The target was a DUF4259 domain-containing protein from Acidobacteriota, possibly a single domain of it.

Target sequence: MAGWGTGSFENEDAQAWLPQLSSLSIENLRPLLSRAADNEEYLEAPEAGVAVAAAEAIAALKGEPAALTPKQISDWALETKSEPVSITALTHLAHRAVQRVRTNSELKDLWLEADGLNEWSANLRDLEKRLAD

Starting nanobody, numbered sequentially along the chain: QVQLQESGGGLVQAGGSLRLSCAASGITISTNDVAWYRQTPGKQRERIAIIRKDRPPSYVDSVKGRFTISRDDAKNTMYLQMNSLIPEDTAVYYCNLRQIEPGLIFFFWGRGTQVTVSS

Folding the sequences together gives this model.
Amino acid sequence: MAGWGTGSFENEDAQAWLPQLSSLSIENLRPLLSRAADNEEYLEAPEAGVAVAAAEAIAALKGEPAALTPKQISDWALETKSEPVSITALTHLAHRAVQRVRTNSELKDLWLEADGLNEWSANLRDLEKRLAD
Amino acid sequence: QVQLQESGGGLVQAGGSLRLSCAASGITISTNDVAWYRQTPGKQRERIAIIRKDRPPSYVDSVKGRFTISRDDAKNTMYLQMNSLIPEDTAVYYCNLRQIEPGLIFFFWGRGTQVTVSS
């Protein structure tokens, strides 16, 4: 993939991460989402892109997948639903991570420079809604 | 066709120095943001140095004072001078070029060069 689009999976970092998802438990996503949500350091675009993809996986697990969901996400969500794990706290964490990416990240700064902030922000607000209670 | 090729990696003893080079073709370095990243197994890539268009270089704390990013516009090449190397600097180092267009963001990456710092 040569360039980043505004969608959650329209970038090389999300695409490179998706194949790894099949080897991850639901608890393996927690540190990734926690760093994106709560790390005080500047959140760089590669990490932000992966965090958004991980949040899309949580939304799919919750029963709120994106309209065009990669097979890796669908497969993972189906397999992971058999685990006896509450996802309420993780869903709230994912929501905070996406909100942080949208409001304070290198990815926001890049889309502002590229005159694509509104379209990109709308994508993330849709994801935030799918992660909300 | 855009290509970025790193060179200059290798094995070096702690306290030593290396200079990484990244030659670009198909795109002009002087008019774009350029950066160096590194990655250790199992971790995400970390941006360690960047020259943004019209701004001085900036660095993460872990390399500040030891590493210097620069570019030679005539050769269309960027560099990373790495001094006072420590074993924790062992990683694959990637050069990165960022091109911003209306509605689209391009990240171009080199293939990476291994740097190994032995004690």

Every structure here, and every gain, loss or tie in binding, was computed rather than measured.

The first candidate, Leu104Asp/Ile105Trp, seemed unfavorable to predicted binding and was dropped. In the starting nanobody's CDR3, Ile105 lay against the target's Leu110 and Trp111 and made a backbone hydrogen bond with target Trp4, while Leu104 only grazed that area. The candidate could not be placed reliably on the target. A bulky indole or a new charge might each have disturbed this hydrophobic patch.

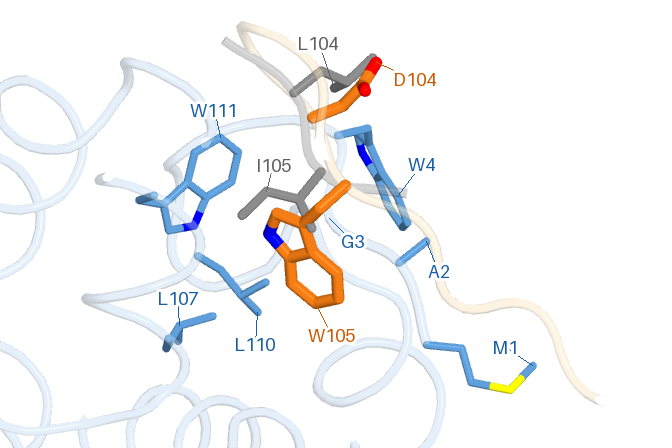
Leu104Asp/Ile105Trp near target Trp4, Leu110 and Trp111, with old side chains gray, new ones orange and target residues blue. Here and below, any dashes link polar atoms that lie close in one sampled model; the text goes by what most predictions agree on, which may be fewer bonds.

Putting Ile100Gly/Glu101Gly into the binder lowered predicted affinity, so the parent, meaning the best design so far, stayed unchanged. Ile100 in CDR3 had rested on the target's helical Glu113 and Ala114, and Glu101 had just brushed Ala114. No dependable binding mode emerged. Adjacent glycines remove packing surface and loosen a loop, and either effect could have mattered.

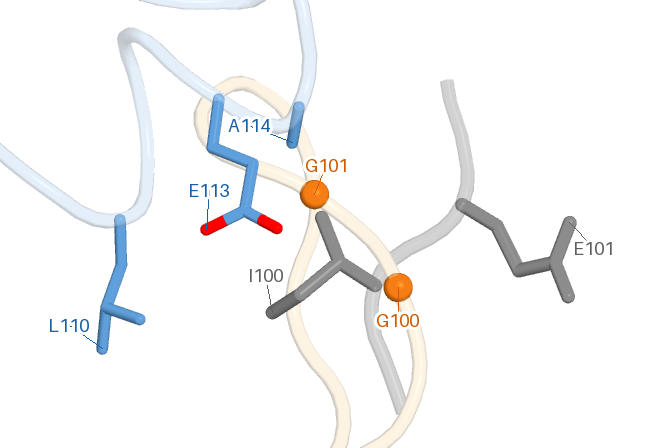
Ile100Gly/Glu101Gly laid onto the parent's pose, beside target Leu110, Glu113 and Ala114.

With Leu104Trp/Ile105Val introduced, modelled affinity fell, and the pair was discarded. The candidate's position on the target was again uncertain. Valine keeps isoleucine's branching but is a carbon shorter, so it may have reached target Leu110 and Trp111 less well, though the large tryptophan next door could equally have been responsible.

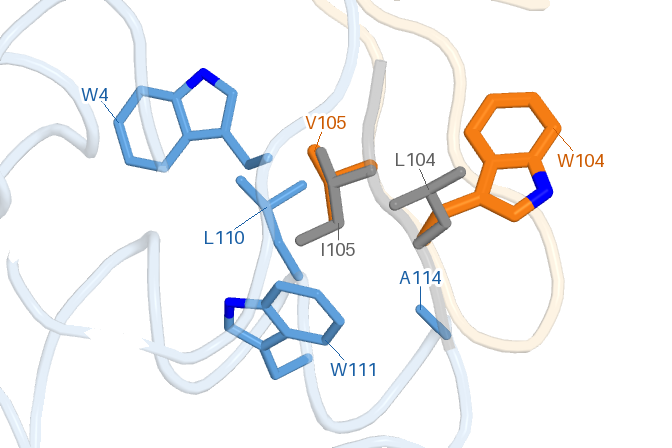
Leu104Trp/Ile105Val with target Trp4, Leu110, Trp111 and Ala114.

The Gly103Gln/Ile105Ser variant was predicted to be far less able to bind, and was not kept. The parent's Gly103 had made a backbone hydrogen bond with target Ala114, but whether it survived was unclear because the modelled complex was unreliable. A small polar serine would plausibly cover the target's hydrophobic patch poorly, although its effect was not separated from the glutamine's.

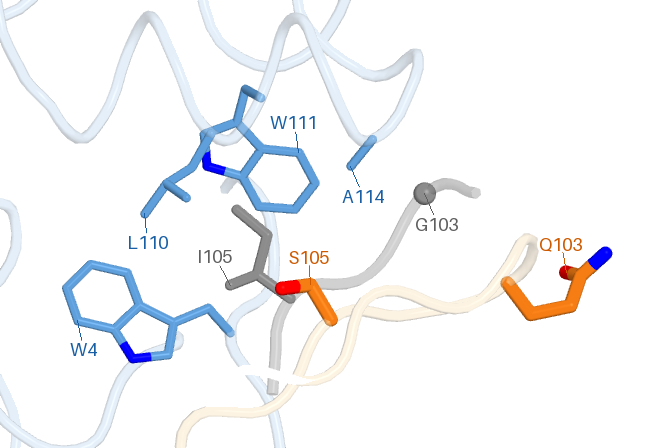
Gly103Gln/Ile105Ser laid onto the parent's pose, near target Trp4, Leu110, Trp111 and Ala114.

Phe107Thr, placed in the parent's CDR3, appeared strongly favorable to predicted binding and was carried forward. Phenylalanine had leaned on target Trp4 and Leu110. Threonine gave up Leu110 but kept Trp4, nestled against and hydrogen bonded to target Glu12, and formed a backbone hydrogen bond with target Ala2. Elsewhere, binder Gln44 reached target Trp17, binder Arg47 met target Pro46, and binder Arg52 gained a salt bridge to target Glu44, while binder Phe106 left Ala2. I would infer that a small, strand-friendly residue with a hydroxyl let CDR3 settle more closely along the target's N-terminal strand.

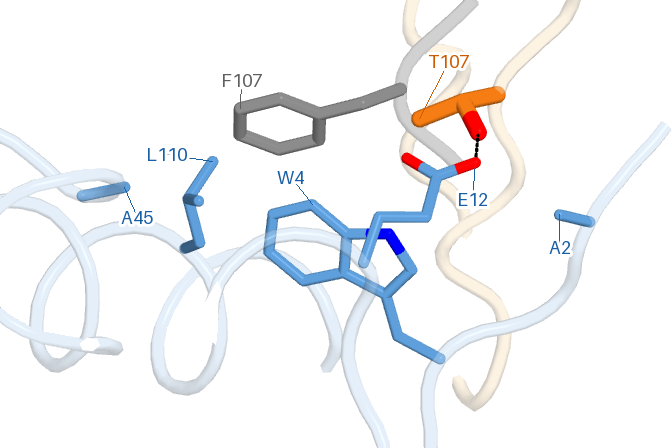
Phe107Thr among target Ala2, Trp4, Glu12, Ala45 and Leu110.

When Glu101Ile/Gly103Lys went into the binder, predicted affinity rose, and this candidate became the parent. Ile101 touched target Ala114 as lightly as the glutamate had. Lys103 retained the backbone bond to Ala114, and added packing and a hydrogen bond to the backbone at target Asp115, plus a salt bridge with target Glu119. Both mutations made CDR3 less negative beside an acidic surface, so the gain could have come from either.

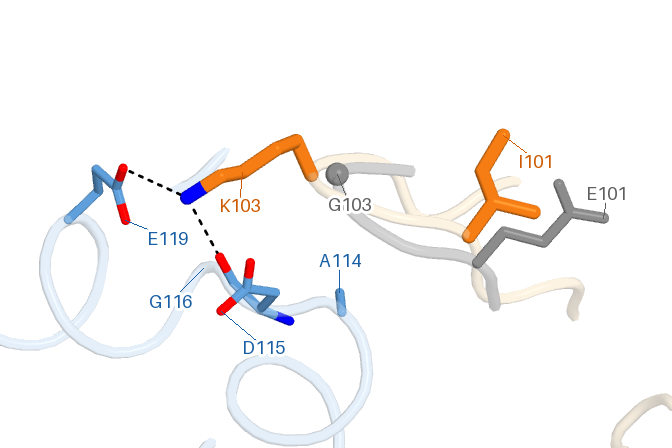
Glu101Ile/Gly103Lys beside target Ala114, Asp115, Gly116 and Glu119.

With Arg98Phe introduced, computed affinity fell steeply, so the arginine stayed. This CDR3 residue had formed a salt bridge with target Glu106 and lain against target Leu110, whereas phenylalanine met only target Trp4. In CDR2, Arg52 also lost target Tyr42 and Glu44, and Lys53 lost its salt bridge to target Glu113. An aromatic contact was apparently a poor trade for a charge pair that may have helped orient the binder.

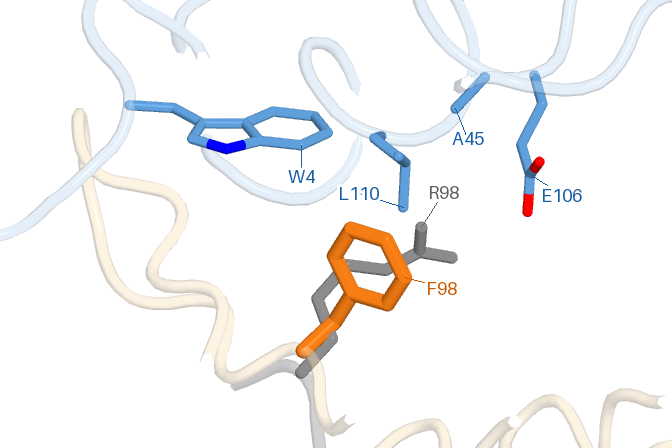
Arg98Phe with target Trp4, Ala45, Glu106 and Leu110.

The Phe106Met/Thr107Met variant was expected to bind about as well as the parent, which was retained. Phe106 had covered target Met1 and Gly3, while Met106 only skimmed Ala2 and Gly3. Met107 still touched target Trp4 but lacked threonine's hydrogen bonds to Ala2 and Glu12, and binder Arg55 lost its hydrogen bond to target Tyr42. These losses did not explain the tie. They did suggest that the earlier gain at 107 owed more to removing the phenyl ring than to adding a hydroxyl.

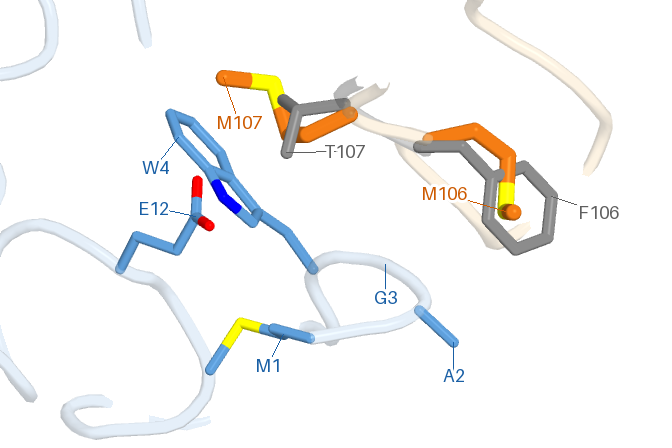
Phe106Met/Thr107Met along target Met1, Ala2, Gly3, Trp4 and Glu12.

Pro102Met/Ile105Leu seemed to work against predicted binding and was set aside. Binder position 102 remained at the fringe of target Ala114. Leu105 preserved the backbone bond to target Trp4 and the packing against Trp4 and Leu110, but lost Trp111, and binder Lys103 no longer bonded to the backbone of target Asp115. Isoleucine's exact shape may have mattered, or removing proline may have relaxed the loop tip.

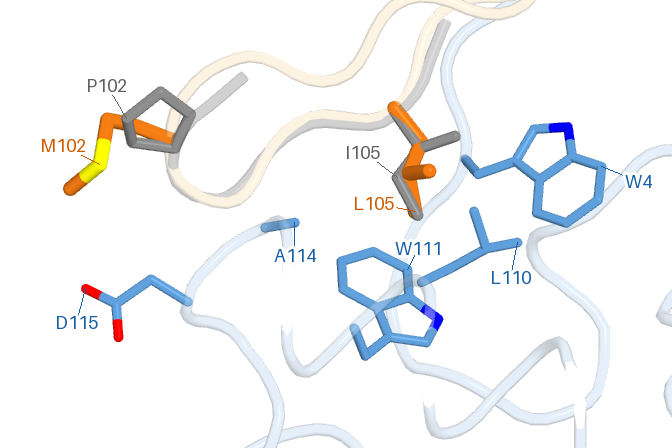
Pro102Met/Ile105Leu near target Trp4, Leu110, Trp111, Ala114 and Asp115.

When Lys103Ser/Phe106Leu was put into the binder, predicted affinity held, and the parent remained. Ser103 kept the backbone bond with target Ala114 but none of lysine's contacts with Asp115 and Glu119. Leu106 held target Met1 and let go of Gly3, and binder Arg55 again lost its hydrogen bond to target Tyr42. Unless the mutations offset each other, the lysine's salt bridge was less important than it looked.

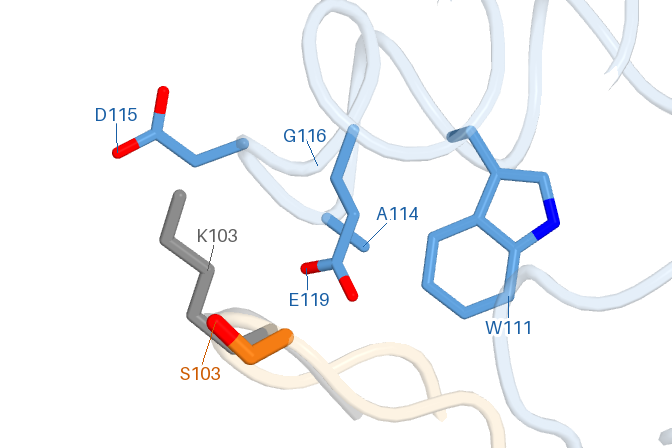
Lys103Ser beside target Trp111, Ala114, Asp115, Gly116 and Glu119.

With Ile100Phe/Lys103Tyr in place, modelled affinity dropped sharply, and neither mutation was kept. Phe100 touched target Leu110 and Glu113 but, unlike isoleucine, missed Ala114. Tyr103 kept the backbone bond to Ala114 and lay over target Asp115 and Gly116, giving up the Asp115 hydrogen bond and Glu119 salt bridge. Since serine had shed those bonds without apparent cost, awkward aromatic bulk at one or both positions seemed the likelier cause.

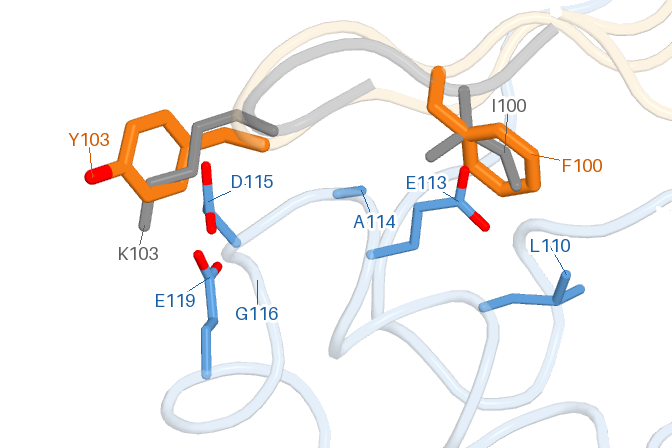
Ile100Phe/Lys103Tyr against target Leu110, Glu113, Ala114, Asp115, Gly116 and Glu119.

The Arg55Glu variant was predicted to leave the binder less able to bind, and was rejected. In CDR2, Arg55 had both rested on and hydrogen bonded to target Tyr42, and had formed a salt bridge with target Asp109. Glutamate made no lasting contact. The reversal probably replaced attraction with repulsion at this acidic surface.

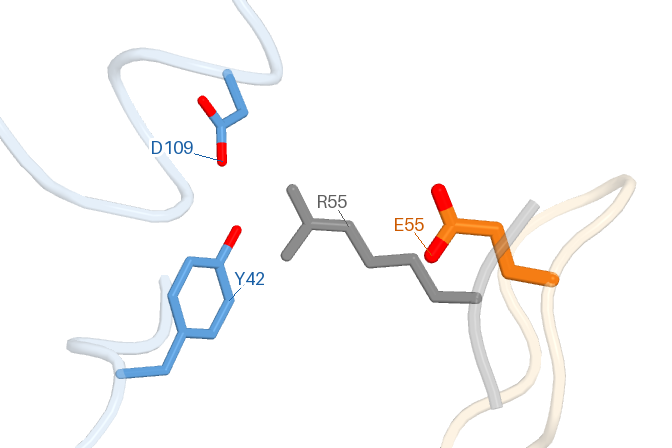
Arg55Glu with target Tyr42 and Asp109.

Arg52Ser/Ser58Arg, both in CDR2, appeared favorable to predicted binding and gave a new parent. Arg52 had contacted target Tyr42 and formed salt bridges with target Glu44 and Glu106, while Ser58 had only hydrogen bonded to Glu44. Afterwards, Ser52 had no consistent partner, and Arg58 took over the salt bridges while lying against Tyr42 and Glu44. Net charge was unchanged, so the arginine may simply have approached the same acidic cluster from a better angle.

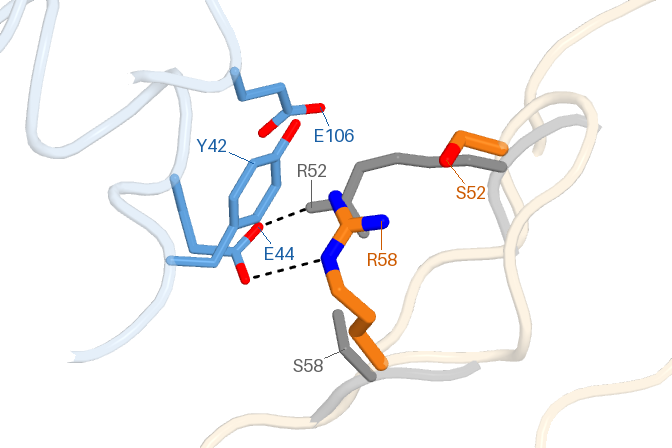
Arg52Ser/Ser58Arg facing target Tyr42, Glu44 and Glu106.

Adding Asp33Val/Ile101Val to the binder made predicted affinity fall substantially, so both were dropped. Asp33 in CDR1 had only grazed target Leu110, and Val33 had no persistent contact. Val101 brushed target Ala114 just as isoleucine had. Elsewhere, binder Ile100 lost target Leu110 and binder Phe106 lost target Gly3, although binder Arg98 gained target Trp4 and binder Asp61 moved away from the like-charged target Glu41. The direct contacts did not account for so large a drop, which might have reflected a change in loop shape.

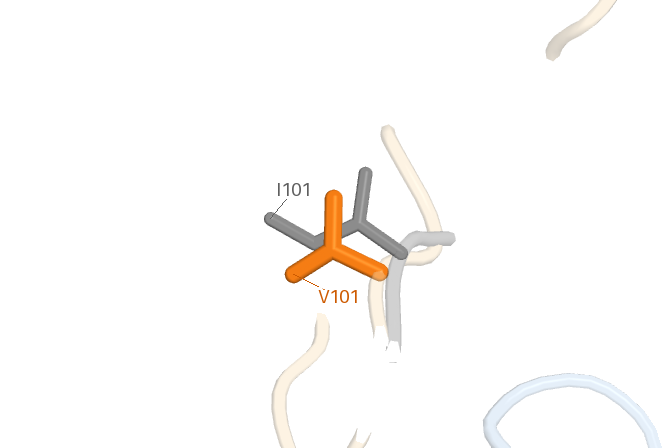
Ile101Val, with no target residue close enough to be drawn.

With Ile105Ser/Phe106Leu introduced, computed affinity fell a long way, and the parent stood. Ile105 had been tucked against target Trp4, Leu110 and Trp111, and Phe106 against target Met1 and Gly3, but the candidate had no trustworthy placement. Leu106 had been tolerated in an earlier pair, whereas Ser105 had already featured in a large loss, so suspicion fell mainly on the serine.

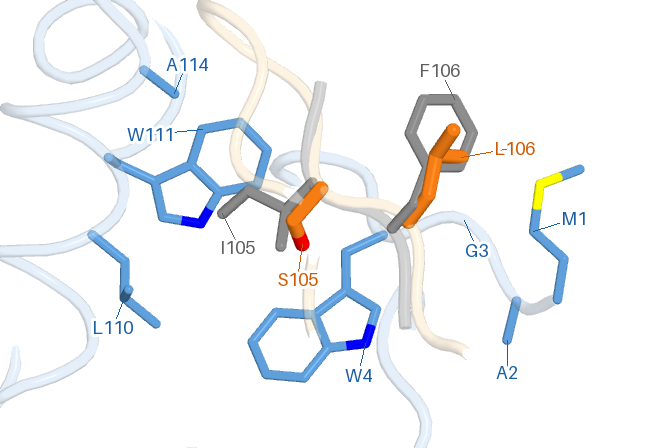
Ile105Ser/Phe106Leu laid onto the parent's pose, near target Met1, Gly3, Trp4, Leu110 and Trp111.

The best design overall carried Arg52Ser/Ser58Arg/Glu101Ile/Gly103Lys/Phe107Thr. It was predicted to bind far better than the starting nanobody, with a confidently modelled interface.

Final sequence: QVQLQESGGGLVQAGGSLRLSCAASGITISTNDVAWYRQTPGKQRERIAIISKDRPPRYVDSVKGRFTISRDDAKNTMYLQMNSLIPEDTAVYYCNLRQIIPKLIFTFWGRGTQVTVSS

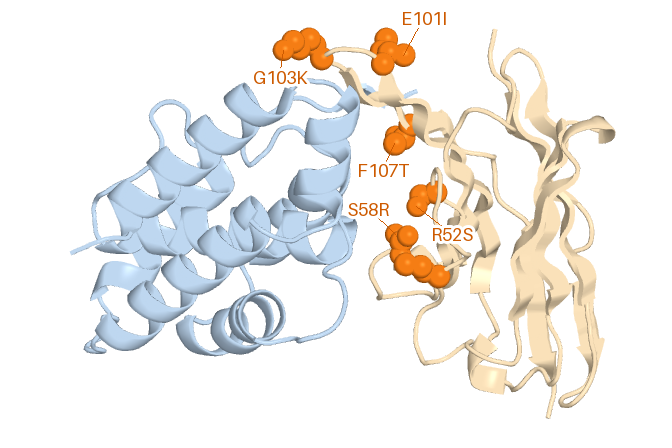
The whole final complex, with the target pale blue, the binder pale orange and side chains that differ from the start as orange spheres.

For this target, the predictions favored a CDR3 that ran along the N-terminal strand and covered the neighboring hydrophobic patch, with backbone hydrogen bonds from binder positions 103, 105 and 107 to target Ala114, Trp4 and Ala2. Isoleucine was preferred at binder 105, against target Trp4, Leu110 and Trp111, and at binder 100, against Leu110, Glu113 and Ala114. Every candidate that replaced either fared worse, although each also carried another mutation. Binder 107 favored threonine over phenylalanine, with methionine apparently tolerated, and it shared target Glu12 with the framework's Trp109. Binder 106 accepted several hydrophobic side chains, and 103 accepted lysine or serine.

The predictions also favored well-placed arginines over the target's acidic face: binder Arg98 at Glu106, Arg55 at Asp109 and Tyr42, and Arg58 at Glu44 and Glu106, alongside the unmutated framework Arg47. They argued most directly against an aromatic ring at binder 98 or 107 and an acid at 55. On the weaker evidence of paired mutations, they also discouraged serine at 105, glycines or extra aromatic bulk across 100 to 105, and assuming that lightly touching residues such as 33, 101 and 102 were free to change.